Design review of a nanobody against an Enterobius vermicularis C-type lectin domain

The site on this C-type lectin domain-containing protein from Enterobius vermicularis posed a problem of mixed chemistry. A helical stretch exposed leucine, methionine and phenylalanine side chains beside lysines and an aspartate, and the surrounding loops added more charged and nonpolar groups. A binder had to cover the greasy surface while leaving the neighbouring charges with either a partner or access to water.

Target sequence: KQQAANCSYPHISVPEIPACYFEVKETGNYSEVSNRCQEHGMHVASVLSKKENDFLLTFLMGKYGNSFEHFLGLTEQGTWEDGSPVSFINGSSRCNVALTRFGWKCRMYTEHSAICKRIKVD

Starting nanobody (VHH) sequence: QVQLVESGGGLVQAGGSLRLSCAASGLTFSLYLMGWFRQAPGKEREFVAAIIWDGTTFYADSVKGRFTISRDNSKNTQYLQMNSLKPEDTAVYYCAAVLDVSEDDNDSSAYWGQGTQVTVSS

Backbone model:
Amino acid sequence: KQQAANCSYPHISVPEIPACYFEVKETGNYSEVSNRCQEHGMHVASVLSKKENDFLLTFLMGKYGNSFEHFLGLTEQGTWEDGSPVSFINGSSRCNVALTRFGWKCRMYTEHSAICKRIKVD
Amino acid sequence: QVQLVESGGGLVQAGGSLRLSCAASGLTFSLYLMGWFRQAPGKEREFVAAIIWDGTTFYADSVKGRFTISRDNSKNTQYLQMNSLKPEDTAVYYCAAVLDVSEDDNDSSAYWGQGTQVTVSS
């Protein structure tokens, strides 16, 4: 059965993928936004397919237009913070990346918002 | 040029229903990611729902179970069915379309309509 029903306000559920999302709007470096995600019981988001990337792009571009950059959970080792296997890449890798309208871009020394995600098991 | 036109807004009592429509010209919906956003006075625009090219849907937790997004590619129109409306749903509702351009360039563009007012009285 779907795990999306366990998402609570103000999270966003994904019916096809059992996951909840949350936006950390306050900008920070990667460590700061990662800590903020963890305060909500989440990790900075993994992106495991083009379909998931398309959703996040729609969400951010629909909200902010062409001017946004939000951290995703890719580590400097090229792994997802939440431990998911790396099955999809849309730009830079092996660095902390932000999702932009131009794909994933390395953002190692700048501050950004972030997308948090909690993957549901079962 | 791409144009999006929302319709179907209005005044409704709490517990009622409305169906919003977003008709597009200058684009073919099957090439776009589609979504709905809303903005109440004095608040930031917030995500409501999205549907991507293969029909996968995403919803904000605040509307999950009450709102349904759909599209009819033959009419180049997407819909938001809003049931069990609450006063906190009062907002201007905007439809958005995000073009996912060439994979090599990853240069996406977003388009918005002018919005349709939804007012839910208690």

All structures were computed rather than measured, as was every judgement of whether binding rose, fell or held. Residues are numbered sequentially along each chain, without an antibody numbering scheme. Each step was made on the best design up to that point, called the parent.

Step 1 combined A50->E and F58->S in CDR2 with A96->S and S109->G in CDR3. In this variant, predicted recognition of the target was far poorer than in the parent. Binder F58 had rested against target V14 and F55, while the other three residues had only grazed the surface. The variant could not be placed reliably, so its contacts were unknown. Losing the aromatic ring was a plausible cause, as was bringing a carboxylate close to target T58, but the effects could not be separated.

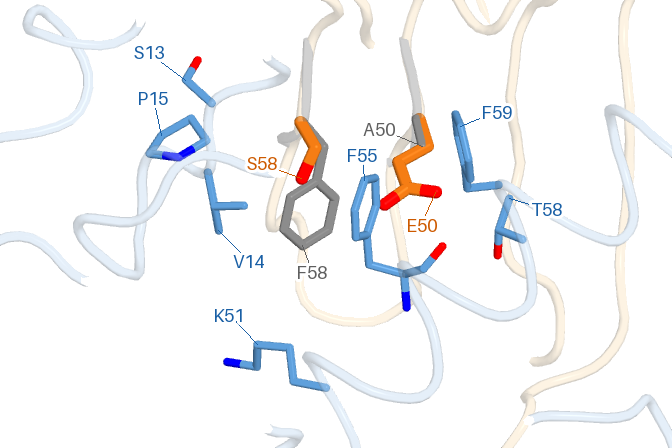
F58->S and A50->E are laid onto the parent's pose, with old side chains gray, new ones orange, and target residues including V14, F55 and T58 blue. The close-ups each come from a single predicted structure, whose polar contacts are dashed; the description keeps to bonds found in a majority of the models.

Step 2 was S109->V in CDR3. Once it was made, the modelled interaction with the target was undermined. The serine had made only glancing contact with target M61 and N66, and no dependable pose emerged for the valine variant. A branched side chain may have disturbed the loop in this parent, but the contacts did not explain the loss.

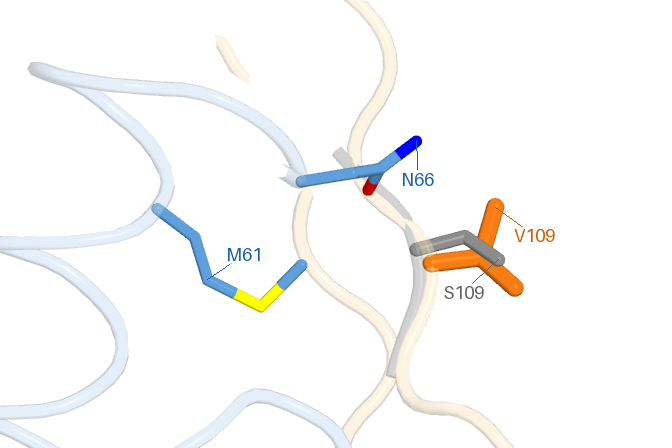
S109->V is shown beside target M61 and N66.

Step 3 was W53->R in CDR2. After this substitution, the binder was predicted to hold the target more tightly than the parent did. The tryptophan had just brushed target D54, the arginine found no lasting partner, and binder T56 lost its contact with target K51. Replacing a little-used aromatic group with a positive charge in the vicinity of an aspartate may have helped, although no salt bridge appeared to support that reading. R53 was carried forward.

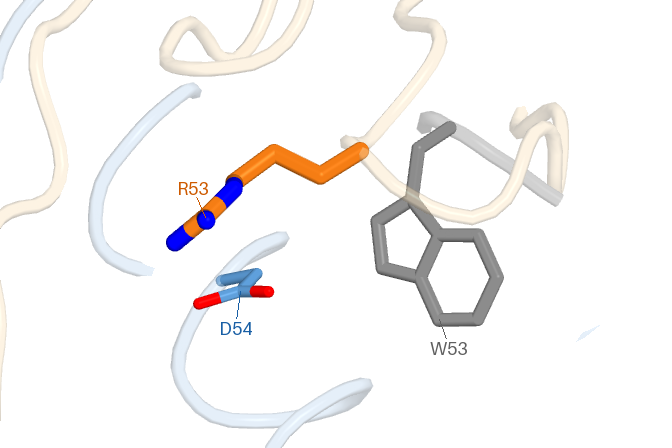
W53->R is shown with target D54.

Step 4 was L33->G in CDR1. The resulting complex was expected to be far less tight than the parent's. The leucine had lain against target D54 on the helix, and without it the binder had no well-defined position. Glycine removes the whole side chain and frees the backbone, so it could have left a gap at the helix, loosened CDR1, or both.

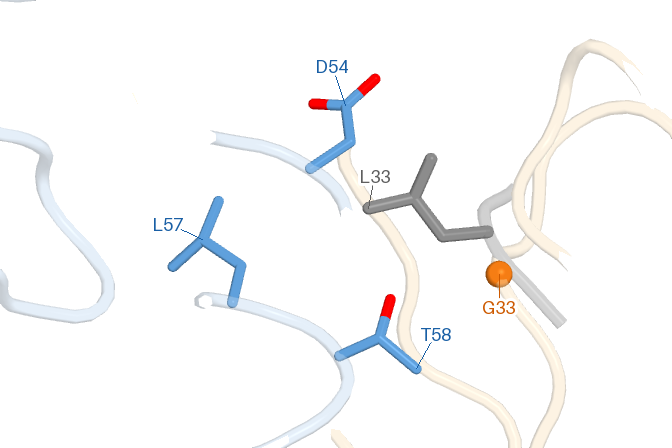
L33->G is shown with target D54, L57 and T58.

Step 5 was S108->E in CDR3, which was essentially inconsequential for predicted binding. The serine had touched target M61 and R101 and was hydrogen bonded to R101, including a link between the two backbones. Glutamate instead hydrogen bonded to target N66. Nearby, binder D107 exchanged its salt bridge with target R101 for a backbone hydrogen bond, and binder S109 settled against that arginine, while binder V98 and N106 lost their packing on target L57 and F102, respectively. The loop appeared to have traded one arrangement for another of similar worth, and the parent was kept.

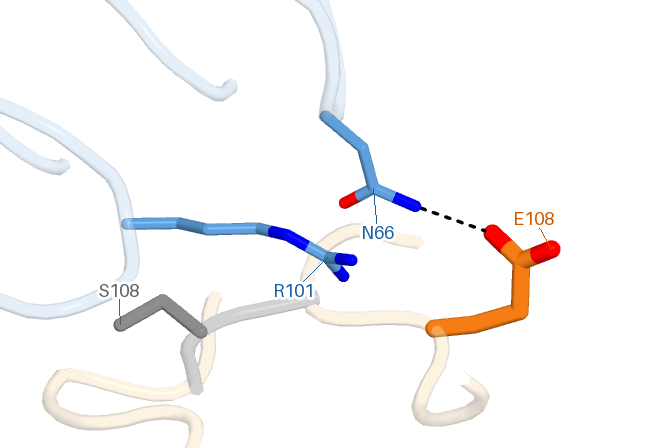
S108->E is shown with target N66 and R101, with the parent laid onto the new pose.

Step 6 combined L33->R in CDR1 with A50->K, I52->L and T57->E in CDR2. In this variant, computed recognition was much poorer than in the parent. Binder L33 and I52 had leaned on target D54 and K51, respectively, while A50 and T57 had only skimmed target T58 and E16. No trustworthy pose remained. An arginine near an aspartate can look attractive, but long charged side chains need room and are costly to strip of water. That may have mattered here, though no single substitution could be blamed.

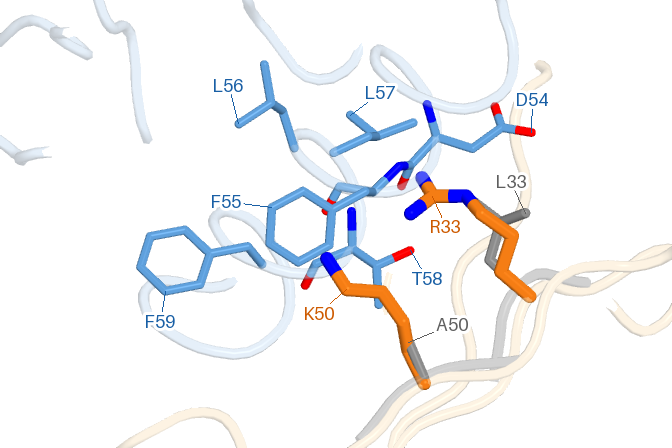
L33->R and A50->K are laid onto the parent's pose beside target residues D54 through F59.

Step 7 was F58->T alone. Once it was made, the predicted interaction was severely undermined. In the parent, the ring had reached target V14, E16 and I17 in a loop as well as F55 on the helix, whereas the variant could not be positioned with confidence. Threonine was probably too short and too polar to span those two parts of the target.

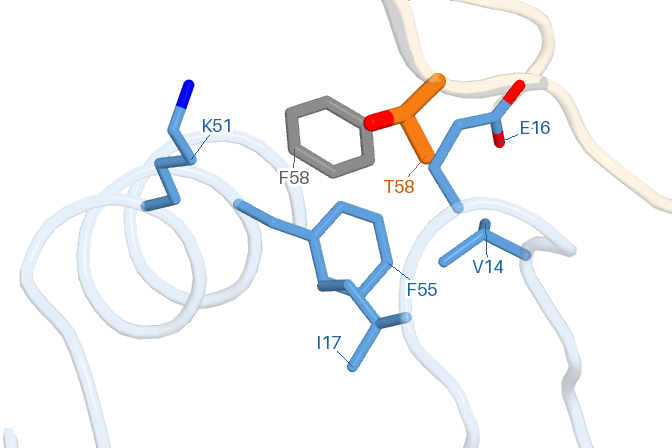
F58->T is laid onto the parent's pose among target V14, E16, I17, K51 and F55.

Step 8 was N106->G in CDR3. After it, the modelled binder held on about as tightly as the parent did. The asparagine had hydrogen bonded to target N90 and rested on F102, while glycine scarcely reached target R101 and F102. Binder S102 took over both of the asparagine's roles and D100 gained contact with target L57, although binder S108 lost a hydrogen bond to target R101. Compensation within the loop likely absorbed the change, which was not retained.

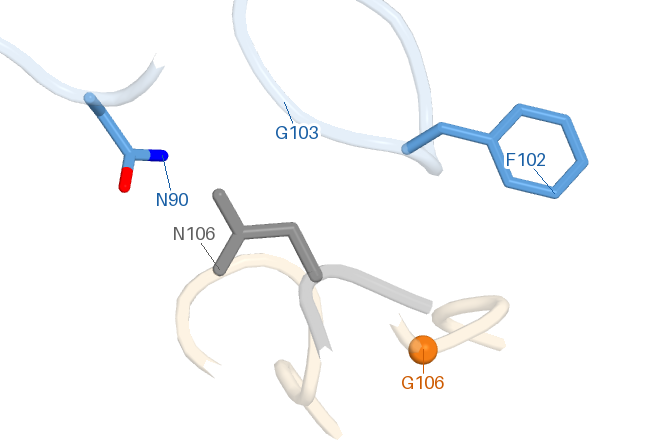
N106->G is shown with target N90, F102 and G103.

Step 9 was I52->E in CDR2. This complex was predicted to be far weaker than the parent's. The isoleucine had sat against target K51, and the glutamate variant gave no reliable pose. A nearby lysine does not guarantee a salt bridge, because much of its side chain is hydrocarbon. The isoleucine may have been covering that portion, where a carboxylate would lose water without reaching the charged tip.

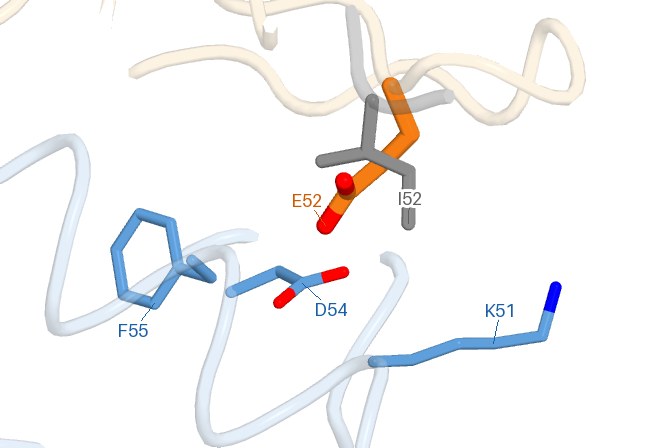
I52->E is laid onto the parent's pose near target K51, D54 and F55.

Step 10 was S108->L, which was beneficial for computed binding. Leucine kept the serine's backbone hydrogen bonding with target R101 and its contact with M61, and also reached target L57. The likely gain was nonpolar cover for L57 and M61 with the backbone pairing intact. Contacts shifted elsewhere too. Binder Y32 gained a hydrogen bond to target D54, binder L33 moved from that aspartate to target T58, and binder F37 and F47 left target F59, with F47 also meeting T58. L108 joined R53 in the parent.

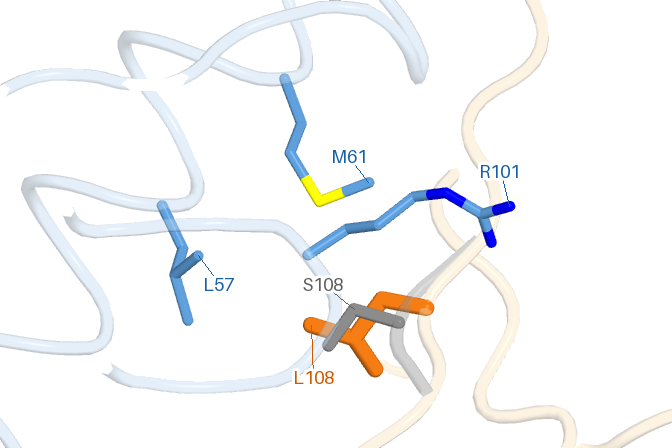
S108->L is shown with target L57, M61 and R101.

Step 11 was N106->F. In this variant, predicted recognition was about equal to the parent's. The asparagine by now only grazed target N90, R101 and F102, whereas phenylalanine lay against target L57, F102 and G103. The added packing brought no clear benefit, which suggested that this position contributed little even when filled. The parent kept N106.

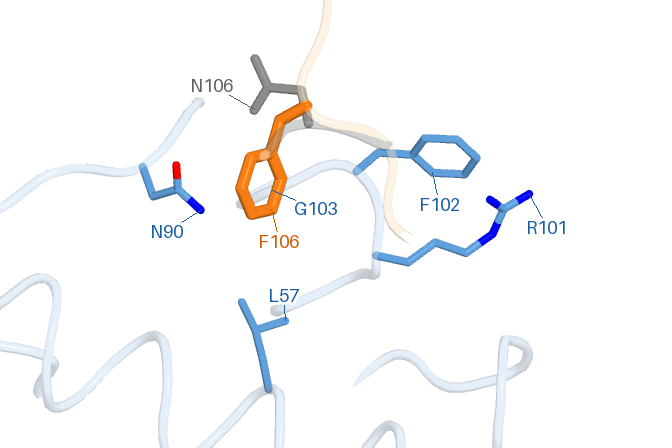
N106->F is shown with target L57, N90, R101, F102 and G103.

Step 12 was F58->R. Once it was made, the expected interaction was greatly weakened. The phenylalanine had nestled against target E16, K51 and F55, and the arginine variant had no credible placement. Arginine offered bulk and a possible partner for target E16, but would also have brought positive charge toward K51. Together with the threonine result, this suggested a need for a large nonpolar surface.

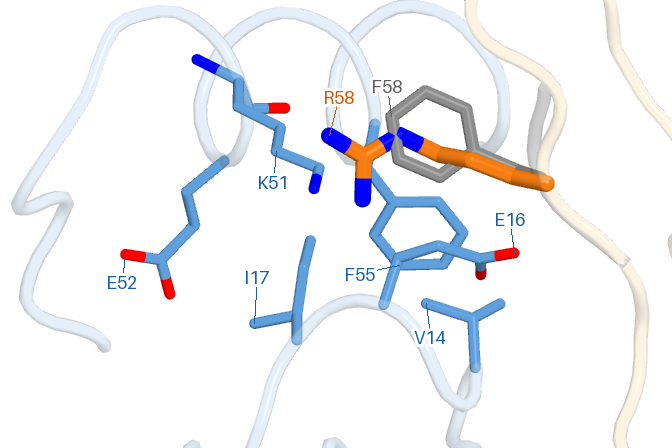
F58->R is laid onto the parent's pose among target residues including E16, K51 and F55.

Step 13 combined F58->N with V98->A, D105->P and L108->G in CDR3. After these substitutions, the binder was predicted to hold on far more loosely than the parent. Besides the F58 ring, they removed the side chains by which binder V98 met target M61, binder L108 covered target L57 and M61, and binder D105 formed a salt bridge with target K50. No pose could be trusted. Earlier steps made F58 a strong suspect, but any of the four might have contributed.

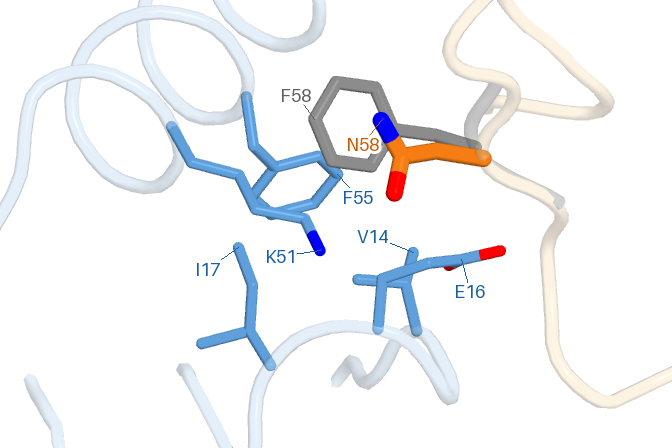
F58->N is laid onto the parent's pose among target V14, E16, I17, K51 and F55.

Step 14 was L108->D. The modelled complex was less tight than the parent's. Aspartate made no persistent contact, giving up both the packing on target L57 and M61 and the hydrogen bonding with R101. The shifts at binder Y32, L33, F37 and F47 that had accompanied leucine were reversed. A short, charged side chain was presumably a poor match for the nonpolar patch, and L108 stayed.

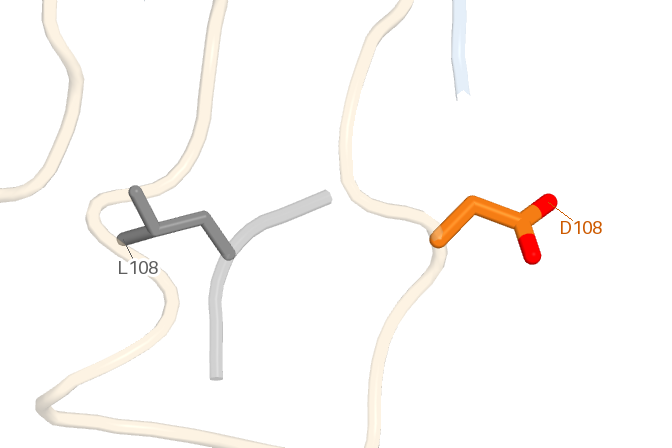
L108->D is shown with the parent laid onto the new pose and no target residue close enough to be drawn.

Step 15 was N106->S, which made little difference to predicted binding. Like asparagine, serine only brushed target R101 and F102. Elsewhere, binder F58 gained contact with target D54, and binder D61 shifted its packing from target S13 to P15. The result again pointed to a tolerant position, and the parent was unchanged.

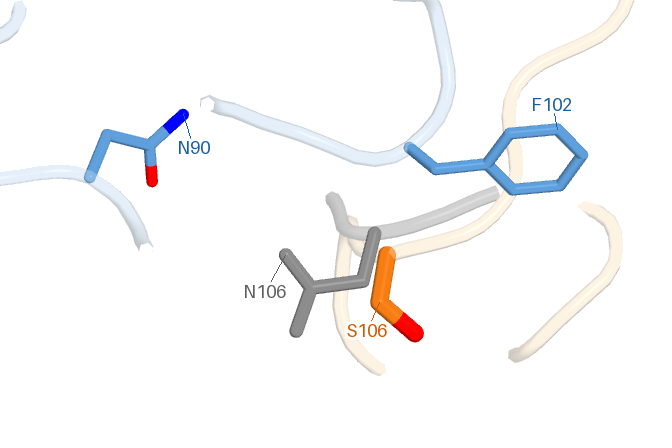
N106->S is shown with target N90 and F102.

Step 16 combined Y59->L in CDR2 with N106->F, S109->V and A110->L in CDR3. In this variant, predicted recognition was improved over the parent's, and all four were kept. Binder L59, like the tyrosine, only skimmed target V14, P15 and E16. Binder F106 again lay on target L57, F102 and G103, while V109 gave up the serine's hydrogen bond to target N66 and touched the surface only lightly. Binder L110 kept the alanine's contact with target M61 and backbone hydrogen bond to N66, but no longer met G65.

Elsewhere, binder F58 gained contact with target D54, while binder L33 left target T58, E44 lost a salt bridge with target K63, and W112 lost its hydrogen bond to the backbone of target G62. A more nonpolar CDR3 around target L57 and M61 may have outweighed these losses, but no substitution could be credited individually. N106->F alone had been neutral and S109->V had been unfavourable in the starting design, so context may have mattered.

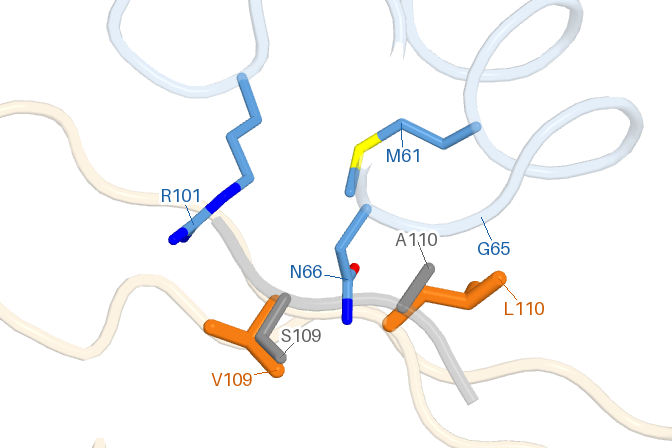
A110->L and S109->V are shown with target M61, G65, N66 and R101.

The design from step 16 was the best overall and was predicted to bind far better than the start, with a confidently modelled interface. It carried W53->R, Y59->L, N106->F, S108->L, S109->V and A110->L.

Final sequence: QVQLVESGGGLVQAGGSLRLSCAASGLTFSLYLMGWFRQAPGKEREFVAAIIRDGTTFLADSVKGRFTISRDNSKNTQYLQMNSLKPEDTAVYYCAAVLDVSEDDFDLVLYWGQGTQVTVSS

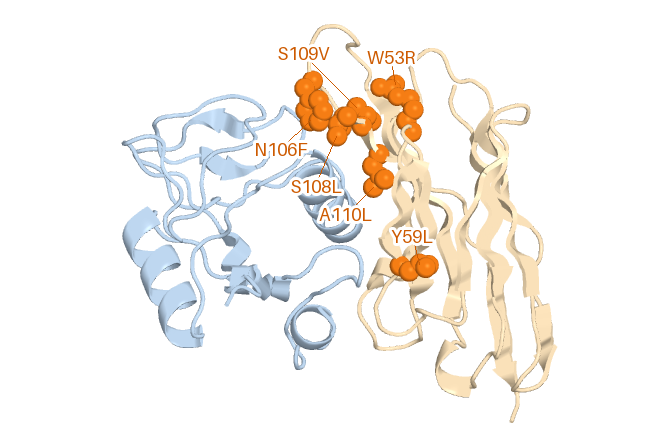
The whole final complex is shown with the target pale blue, the binder pale orange, and side chains that differ from the start as orange spheres.

The predictions favoured a binder that met the target helix with nonpolar side chains. In CDR2, that meant an aromatic F58 between target F55 and the loop around E16 and I17, and an aliphatic I52 near target K51 and D54. In CDR3, it meant leucine at 108, covering target L57 and M61 while its backbone paired with target R101. Binder V98 and L110 also covered M61, and framework F37, F47 and W112 lay over target T58 and G62. Polar links included binder Y32 to target D54 and binder D107 to target R101, though none of these supporting residues was varied alone.

The predictions disfavoured small polar or charged replacements for binder F58, glutamate at 52, glycine at 33, and aspartate in place of L108. A charge placed beside an opposite target charge was no substitute for existing packing. Binder position 106 accepted glycine, serine and phenylalanine about as well as asparagine and appeared the freest to vary, while arginine was preferred to tryptophan at 53 for reasons the contacts left open.